Interviewer: The target is the Cyclic-phosphate processing Receiver domain-containing protein: MKMAREYKIWVDDERPKPDDSWTPMKNSTVAILLLKALKRRGLVPRAISLDHDLGGDDTARAVVLWMCENEFWPTEVYVHTANPVGRDWLVGMVDRYGPGVTR

The starting minibinder is: MTLMEMLEAIEAKIKRLKPIAAKKGPKASRKAEFHEREAEYMRKIIEYFNDEEAYAEKHGEKRRLAIIAREMAVVRNHLKDFARRVKEFEKELN

In silico complex, binder last:
């Protein structure tokens, strides 16, 4: 196992990253592809921060399900969505199957 | 234009902008470094596609190849947005 890189993944289609330390991933597809690529290389990202609604029918639920199925989690998981139903779903899954949501 | 050719054009611009950003100050220099980091992430994604496409072709996995093609189109749109953001950064430095 290699040391985690200091990568922070911002999953959001509209809201800008809060600062330049975050790397934007605008939809579930590119976020999952990044996670797949990192897992293949044994690289655990420092953090992921999730909005629920990613435009159209796209949501971060797909990203969380992928992380559950593959048992691959960034060290810290944040949820920054304003959607209360979406927030509850994402937080519940991360708390139950993952490292717990970082507040 | 391939995904790698698009990324290489973005990387070349970032390389040119880094010394300019350094002269503007530490905030601009950090922004250039974070663009460089995003390019590194995109390179990992594109290399993953190359490997996955080669494997699927070798093993005749036609359904997977169709999925890969669709996912590559999504990555292409992300690279277009990335290029736009680097161009906006260039304008900030002028």
């Amino acid at each position: 196992m290699k040391m985690a890189r200091e990568y922070k993944i911002w999953v959001d289609d509209e809201r800008p990253k809060p600062d330049d330390s975050w790397t934007p991933m605008k939809n579930s597809t590119v976020a999952i592809l990044l996670l797949k690529a990192l897992k293949r290389r044994g690289l655990v990202p420092r953090a992921i921060s999730l909005d629920h609604d990613l435009g159209g029918d796209d949501t971060a639920r797909a990203v969380v399900l992928w992380m559950c199925e593959n048992e691959f989690w960034p060290t810290e998981v944040y949820v920054h969505t304003a959607n209360p139903v979406g927030r509850d779903w994402l937080v519940g899954m991360v708390d139950r199957y993952g490292p717990g949501v970082t507040r | 234009m391939t995904l790698m050719e698009m990324l290489e054009a973005i990387e070349a611009k970032i390389k040119r902008l880094k010394p300019i950003a350094a002269k503007k100050g530490p905030k601009a220099s950090r922004k250039a470094e974070f663009h460089e980091r995003e390019a590194e992430y995109m390179r990992k994604i594109i290399e993953y596609f190359n490997d996955e496409e080669a494997y699927a072709e070798k093993h005749g996995e036609k359904r997977r190849l169709a999925i890969i093609a669709r996912e590559m189109a999504v990555v292409r749109n992300h690279l277009k947005d990335f290029a736009r953001r680097v161009k906006e950064f260039e304008k900030e430095l002028n």

Designer: Every structure and every effect on binding here is a computational prediction, not a measurement.

Interviewer: If R37T is the only difference from the starting design, does binding stay the same?

Designer: No, it is predicted to decrease. Arg37, on the binder's second helix, only grazes the target's Glu6 and Thr23. The threonine variant can't be placed reliably on the target, so the contacts offer no explanation. The starting design remains the incumbent, the best so far.

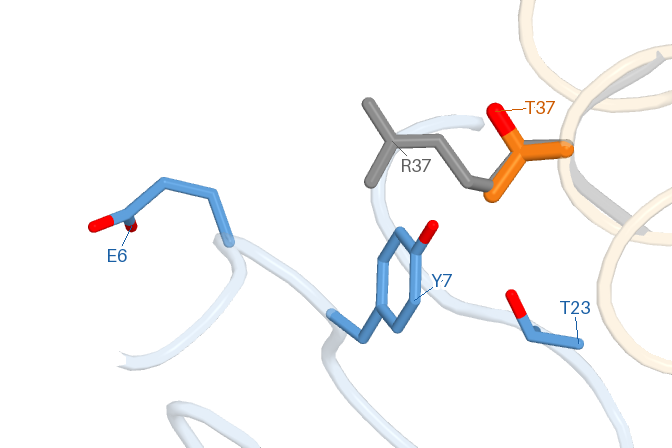
R37T laid onto the earlier design's pose, with the old side chain gray, the new one orange, and target residues Glu6, Tyr7 and Thr23 blue. These views use one predicted model apiece and draw its polar contacts as dashes; the discussion ignores those that don't recur across predictions.

Interviewer: Does the V75M variant bind less well than the incumbent?

Designer: Yes, far less well in the prediction. Val75, on the binder's third helix, lightly brushes the target's Val30 and Leu33. Methionine is also hydrophobic but may be too long for the space, though its variant has no dependable pose to confirm that.

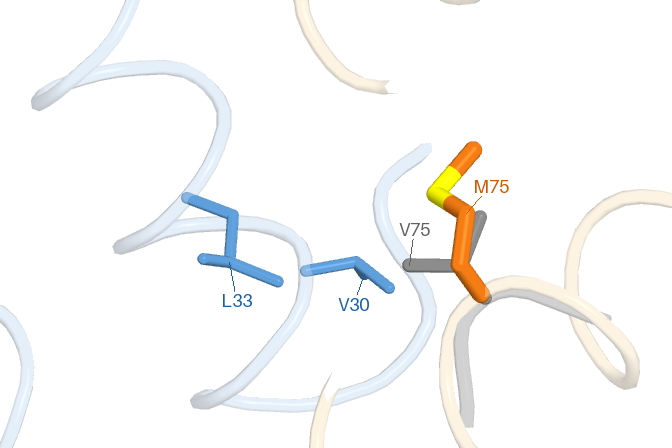
V75M laid onto the earlier pose, beside target Val30 and Leu33.

Interviewer: Is D81Q a neutral substitution as far as binding goes?

Designer: No, it's predicted to be very detrimental. The binder's Asp81, on the third helix, forms a salt bridge with the target's Lys26. With glutamine the binding mode is uncertain. Negative charge may be useful here because the binder's Arg84 and Arg85 also lie near that lysine.

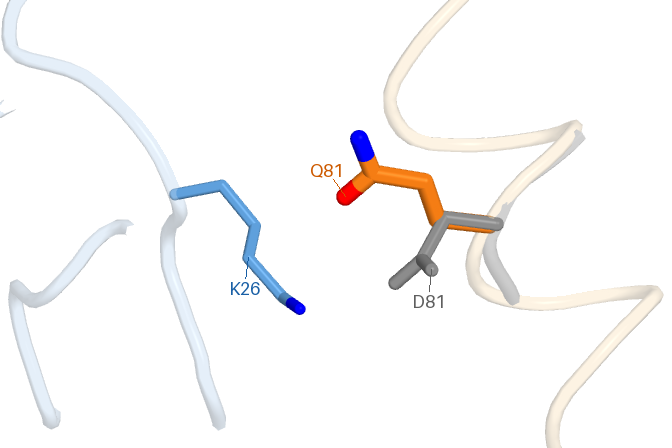
D81Q superimposed on the earlier pose, with target Lys26.

Interviewer: With H78W as the only change, does binding hold steady?

Designer: No, computed binding falls sharply. His78, on the binder's third helix, rests against the target's Met25 and Val30. Tryptophan's double ring may be too bulky there, but no trustworthy arrangement of the complex emerges to show it.

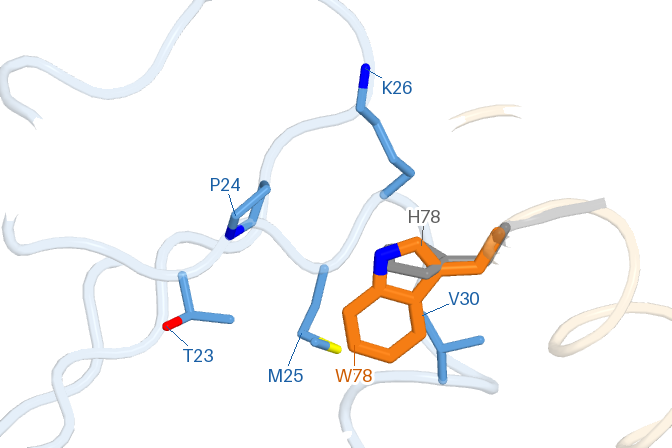
H78W laid onto the earlier pose, with target residues including Met25 and Val30.

Interviewer: Does the Y41L variant bind less well than the incumbent?

Designer: No, it's predicted to bind far better, and it becomes the incumbent. Tyrosine and leucine at this second-helix position both sit against the target's Tyr7, Thr23 and Leu34. I infer that a smaller side chain, with no rigid ring or hydroxyl to accommodate, fits this largely hydrophobic patch better.

Elsewhere, binder Lys44 gains contact with target Leu43, and binder Arg85 no longer lies near the like-charged target Lys26. Less favorably, binder Glu38 loses contact with target Pro24, and binder Arg37 approaches target Arg5.

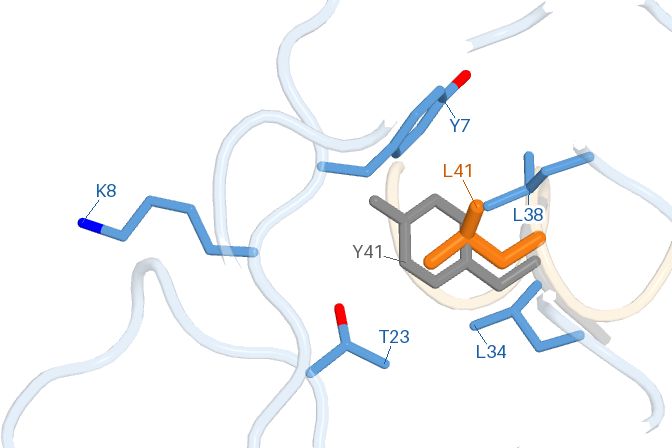
Y41L with target Tyr7, Lys8, Thr23, Leu34 and Leu38.

Interviewer: On that new incumbent, is Y48H neutral?

Designer: No, it's modelled as detrimental. The binder's Tyr48, on the second helix, lies across the target's Lys36, Ala37 and Arg40. Histidine keeps only Arg40, adding a hydrogen bond to it. Binder Glu40 also loses its hydrogen bond to target Tyr7, and binder Glu52 its salt bridge to target Arg40. Together those losses may outweigh the new bond.

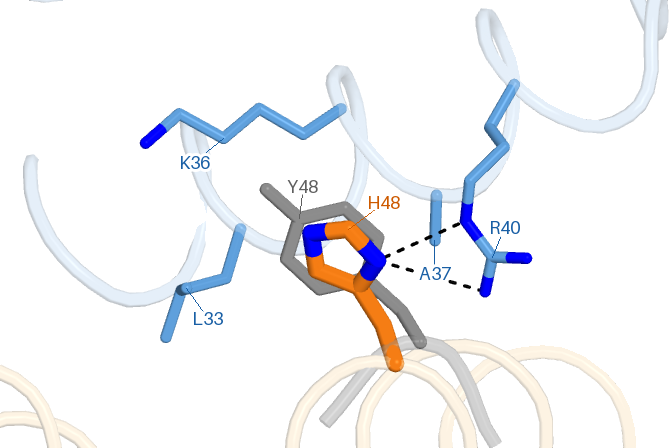
Y48H with target Leu33, Lys36, Ala37 and Arg40.

Interviewer: If E52W is the sole difference, does binding remain the same?

Designer: No, a large drop is predicted. Glu52, on the binder's second helix, pairs with the target's Arg40. Tryptophan removes the charge and adds bulk beside a positive patch, which is a plausible cause, although the variant's placement is unresolved.

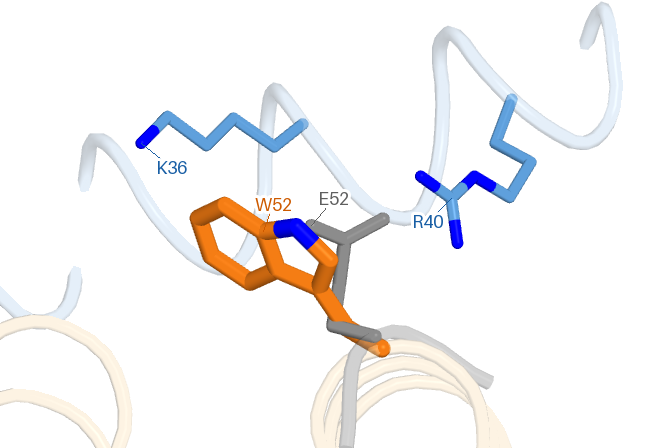
E52W overlaid on the earlier pose, near target Lys36 and Arg40.

Interviewer: Does the K44L variant bind less well?

Designer: No, its predicted binding is better, so K44L joins Y41L in the incumbent. Lys44, on the binder's second helix, leans on the target's Leu38, Arg41 and Leu43, putting its positive charge close to that arginine's. Leucine contacts only Arg41. Relief from repulsion probably matters more than the packing given up.

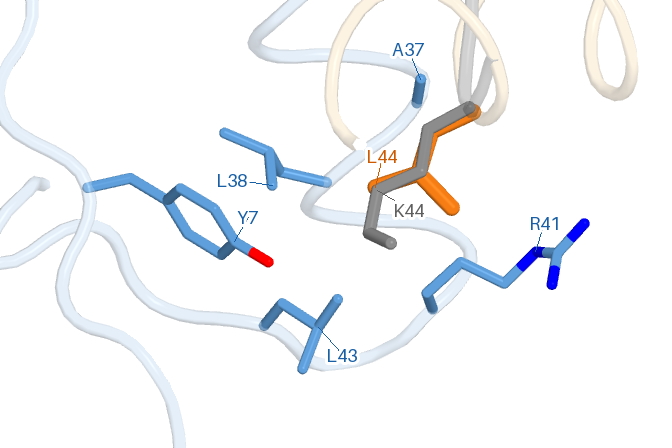
K44L with target residues including Leu38, Arg41 and Leu43.

Interviewer: Is V74Q a neutral change?

Designer: Yes, about neutral by prediction. The binder's Val74, on the third helix, meets the target's Thr29. Glutamine keeps that contact and hydrogen-bonds to target Asn27, while binder Asp81 loses its salt bridge to target Lys26. Gain and loss may cancel, and the incumbent keeps valine.

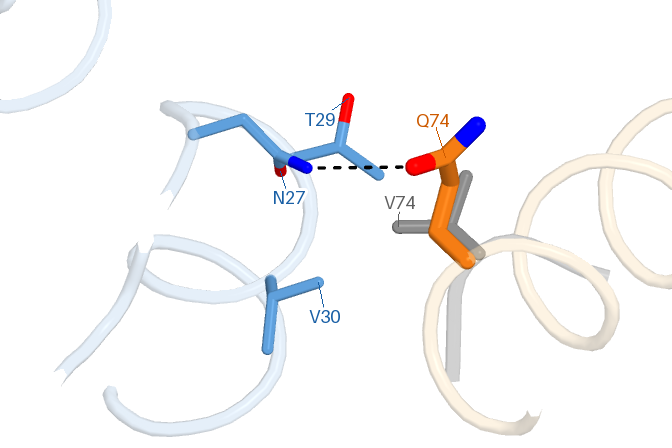
V74Q with target Asn27, Thr29 and Val30.

Interviewer: Would Y48V alone leave binding the same?

Designer: Yes, computed binding is about the same, and the incumbent stands. Where tyrosine covers the target's Lys36, Ala37 and Arg40, valine reaches only Ala37. Binder Glu52 gains a salt bridge with target Lys36, which may compensate. The aromatic ring appears dispensable.

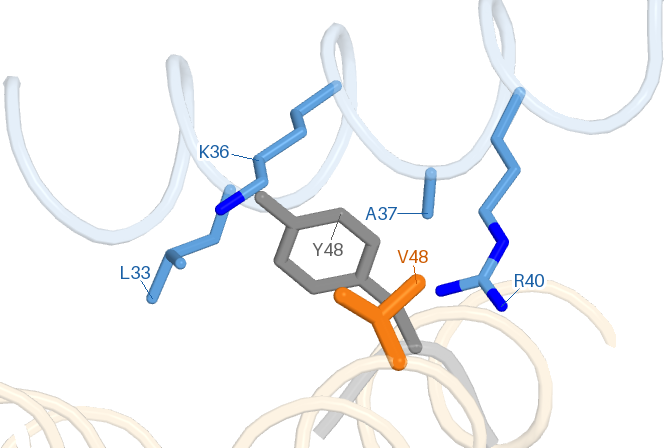
Y48V with target Leu33, Lys36, Ala37 and Arg40.

Interviewer: Does the Y48E variant bind less well than the incumbent?

Designer: No, it's expected to bind about as well. Glutamate lies along the target's Leu33, Lys36 and Ala37, and replaces tyrosine's packing against Arg40 with a salt bridge. Among other shifts, binder Glu52 switches from target Arg40 to Lys36, and binder Glu71 from target Leu33 to Thr29. This looks like an exchange of partners without net gain, and tyrosine stays.

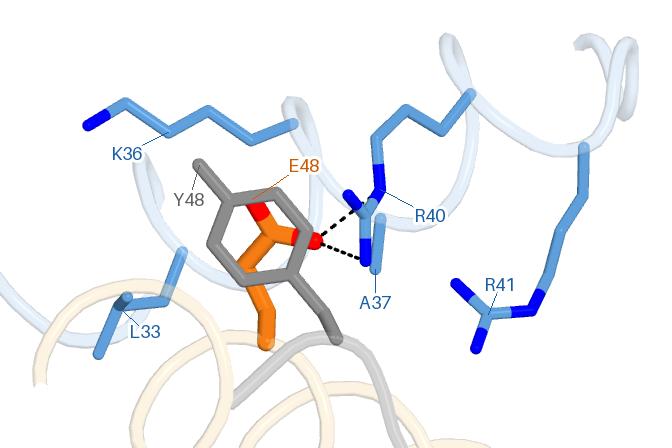
Y48E with target Leu33, Lys36, Ala37, Arg40 and Arg41.

Interviewer: Is D51E neutral for binding?

Designer: Yes, the prediction hardly moves. Asp51, on the binder's second helix, only just reaches the target's Arg40 in the incumbent. The longer glutamate forms salt bridges with both Arg40 and Arg41. Surface ion pairs often repay little more than the cost of shedding water, which may apply here. The substitution isn't kept.

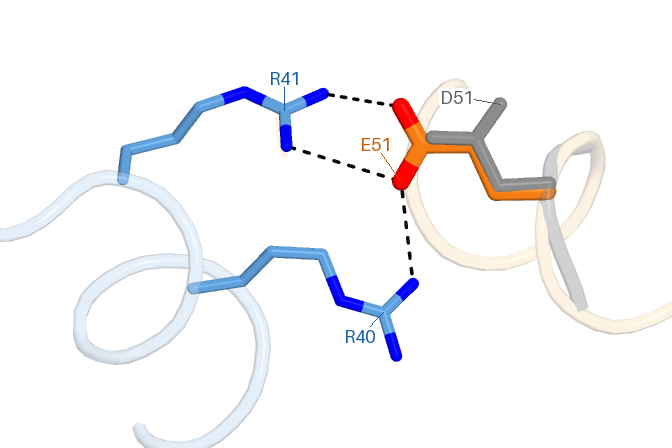
D51E with target Arg40 and Arg41.

Interviewer: If R37E is this round's only change, does binding stay put?

Designer: Yes, roughly, as modelled. In the incumbent, binder Arg37 rests on the target's Arg5 and Tyr7 and hydrogen-bonds to the backbone of its Glu6. Glutamate keeps the packing and ends the repulsion with Arg5, but the backbone bond goes, as does the bond from binder Glu40 to target Tyr7. The trade seems even, and arginine remains.

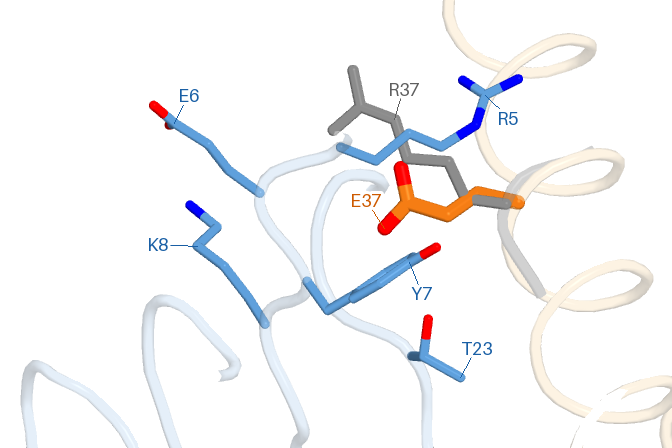
R37E with target residues including Arg5, Glu6 and Tyr7.

Interviewer: Does the R85K variant bind less well?

Designer: Yes, predicted binding is weaker. Arg85, on the binder's third helix, sits against the target's Pro24, despite the like charge of target Lys17 nearby. Lysine scarcely reaches the proline. Binder Lys31 also loses its packing with target Asp20, and binder Arg37 with target Arg5. Since the charge is unchanged, arginine's reach and flat tip may be what count.

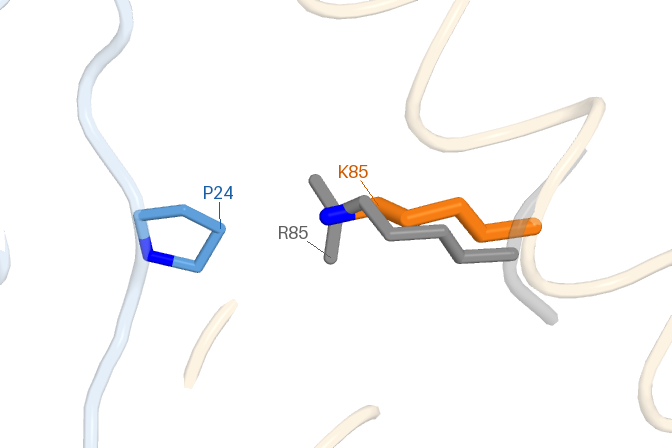
R85K with target Pro24.

Interviewer: Is E47K a neutral substitution?

Designer: Yes, it's computed to be about neutral, so it isn't carried forward. Glu47, on the binder's second helix, forms a salt bridge with the target's Arg41, which lysine merely skims. Binder Tyr48 gains contact with target Leu33. Tolerating a charge reversal suggests that this bridge contributes little.

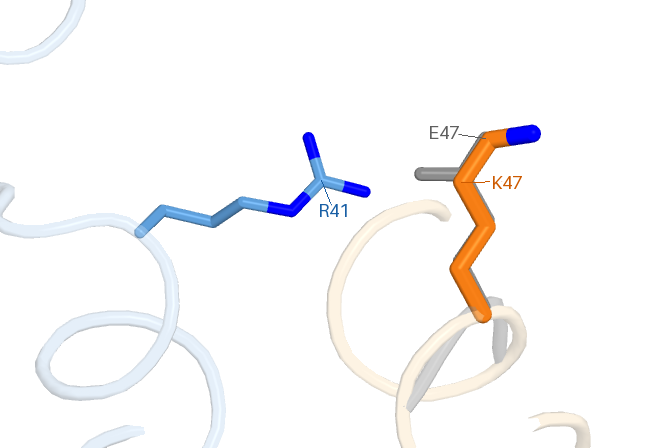
E47K with target Arg41.

Interviewer: With L41F as the only difference, is binding unchanged?

Designer: No, it's predicted to decrease. Phenylalanine keeps leucine's contacts with the target's Tyr7, Thr23 and Leu34 and adds Met25. But the surroundings shift: binder Phe34 trades target Ser21 for Lys17 and Pro24, while binder Lys31 and Arg37 lose their packing with target Asp20 and Arg5, respectively. Tyrosine also trails leucine, so an aromatic ring here may disturb how the helix seats.

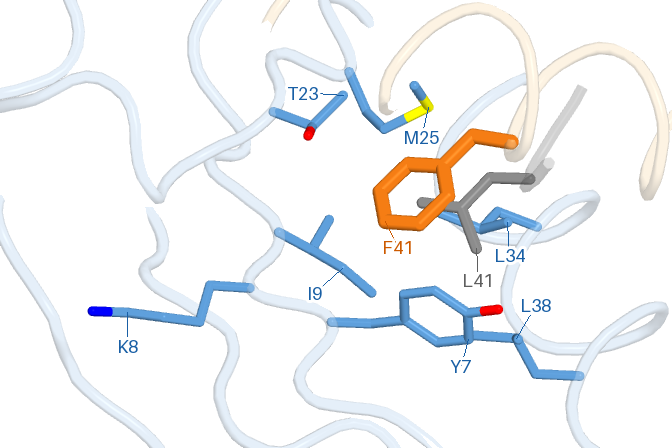
L41F with target residues including Tyr7, Thr23, Met25 and Leu34.

Interviewer: Does the D81E variant bind less well than the incumbent?

Designer: No, about as well in the prediction, and aspartate stays. Its salt bridge with the target's Lys26 fades to a slight contact with glutamate, while binder Arg84 no longer sits close to that lysine. Set beside D81Q, this suggests that charge matters more than the bridge itself, though the two rounds start from different incumbents.

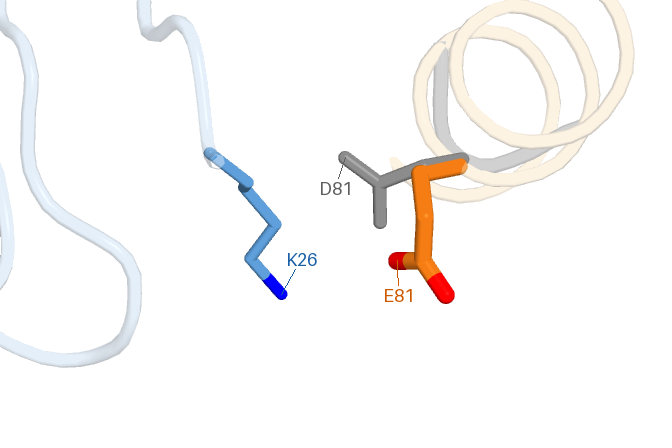
D81E with target Lys26.

Interviewer: Is E47S neutral as far as binding goes?

Designer: Yes, essentially neutral as modelled. Serine replaces the salt bridge to the target's Arg41 with a hydrogen bond. Binder Asp51 gains a bridge to target Arg40 and binder Tyr48 meets target Leu33, while binder Arg37 comes off target Tyr7. The position again looks permissive, and the incumbent holds.

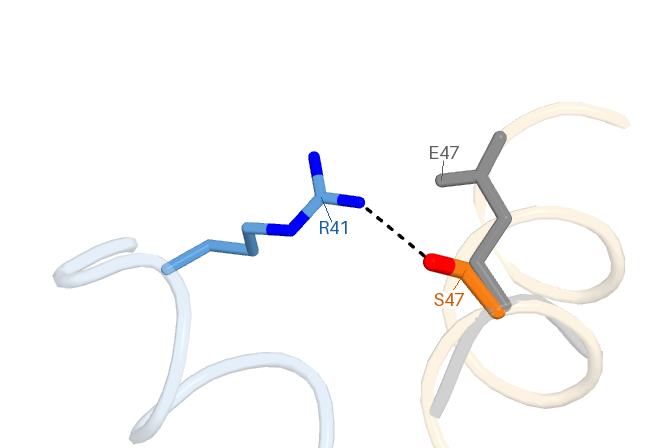
E47S with target Arg41.

Interviewer: If H35F is the only difference, does binding remain the same?

Designer: Yes, it's expected to stay about the same. Neither histidine nor phenylalanine at this second-helix position makes lasting contact with the target, which probably explains it. Histidine stays.

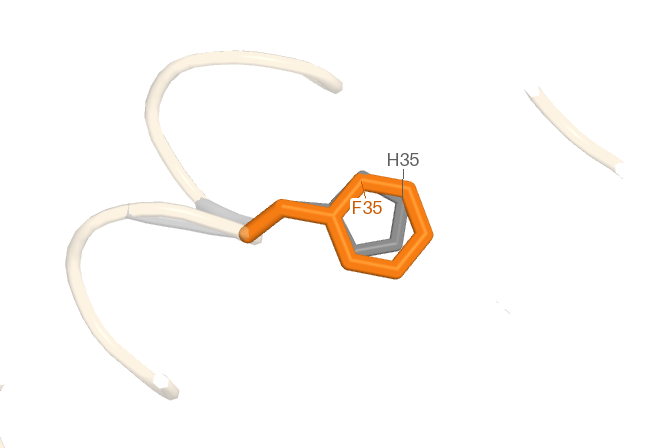
H35F, with no target residue close enough to be drawn.

Interviewer: Which design is best overall?

Designer: The one carrying Y41L and K44L, predicted to bind far better than the start, with a confidently modelled interface. Its sequence is: MTLMEMLEAIEAKIKRLKPIAAKKGPKASRKAEFHEREAELMRLIIEYFNDEEAYAEKHGEKRRLAIIAREMAVVRNHLKDFARRVKEFEKELN

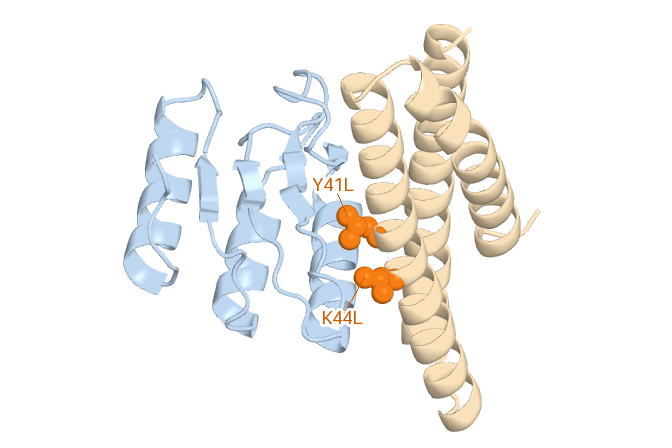
The whole final complex, with the target pale blue, the binder pale orange, and the side chains changed by Y41L and K44L as orange spheres.

Interviewer: What does this target want from a binder?

Designer: The predictions favor two helices presenting a closely fitted hydrophobic center. At binder position 41, facing the target's Tyr7, Thr23 and Leu34, they prefer leucine to either aromatic tried. At 44, beside target Arg41, they prefer leucine to lysine. Binder Ile45 and Phe49 cover target Leu33, and binder Phe34 meets target Asp20 and Ser21, though no round tests those three. Near target Val30, the predictions favor keeping binder Val75 and His78 and avoiding the larger methionine and tryptophan.

Around that center, they favor an acidic residue at binder position 81 near target Lys26, glutamate over tryptophan at 52 near target Arg40, and arginine over lysine at 85 against target Pro24. Binder position 48 accepts tyrosine, valine or glutamate but fares worse with histidine, and 37 accepts arginine or glutamate but fares worse with threonine, although both setbacks come on earlier incumbents. Binder positions 35, 47, 51 and 74 tolerate the substitutions tried. An extra salt bridge or hydrogen bond isn't enough to improve predicted binding in these rounds. The gains seem to come from better fit and less repulsion.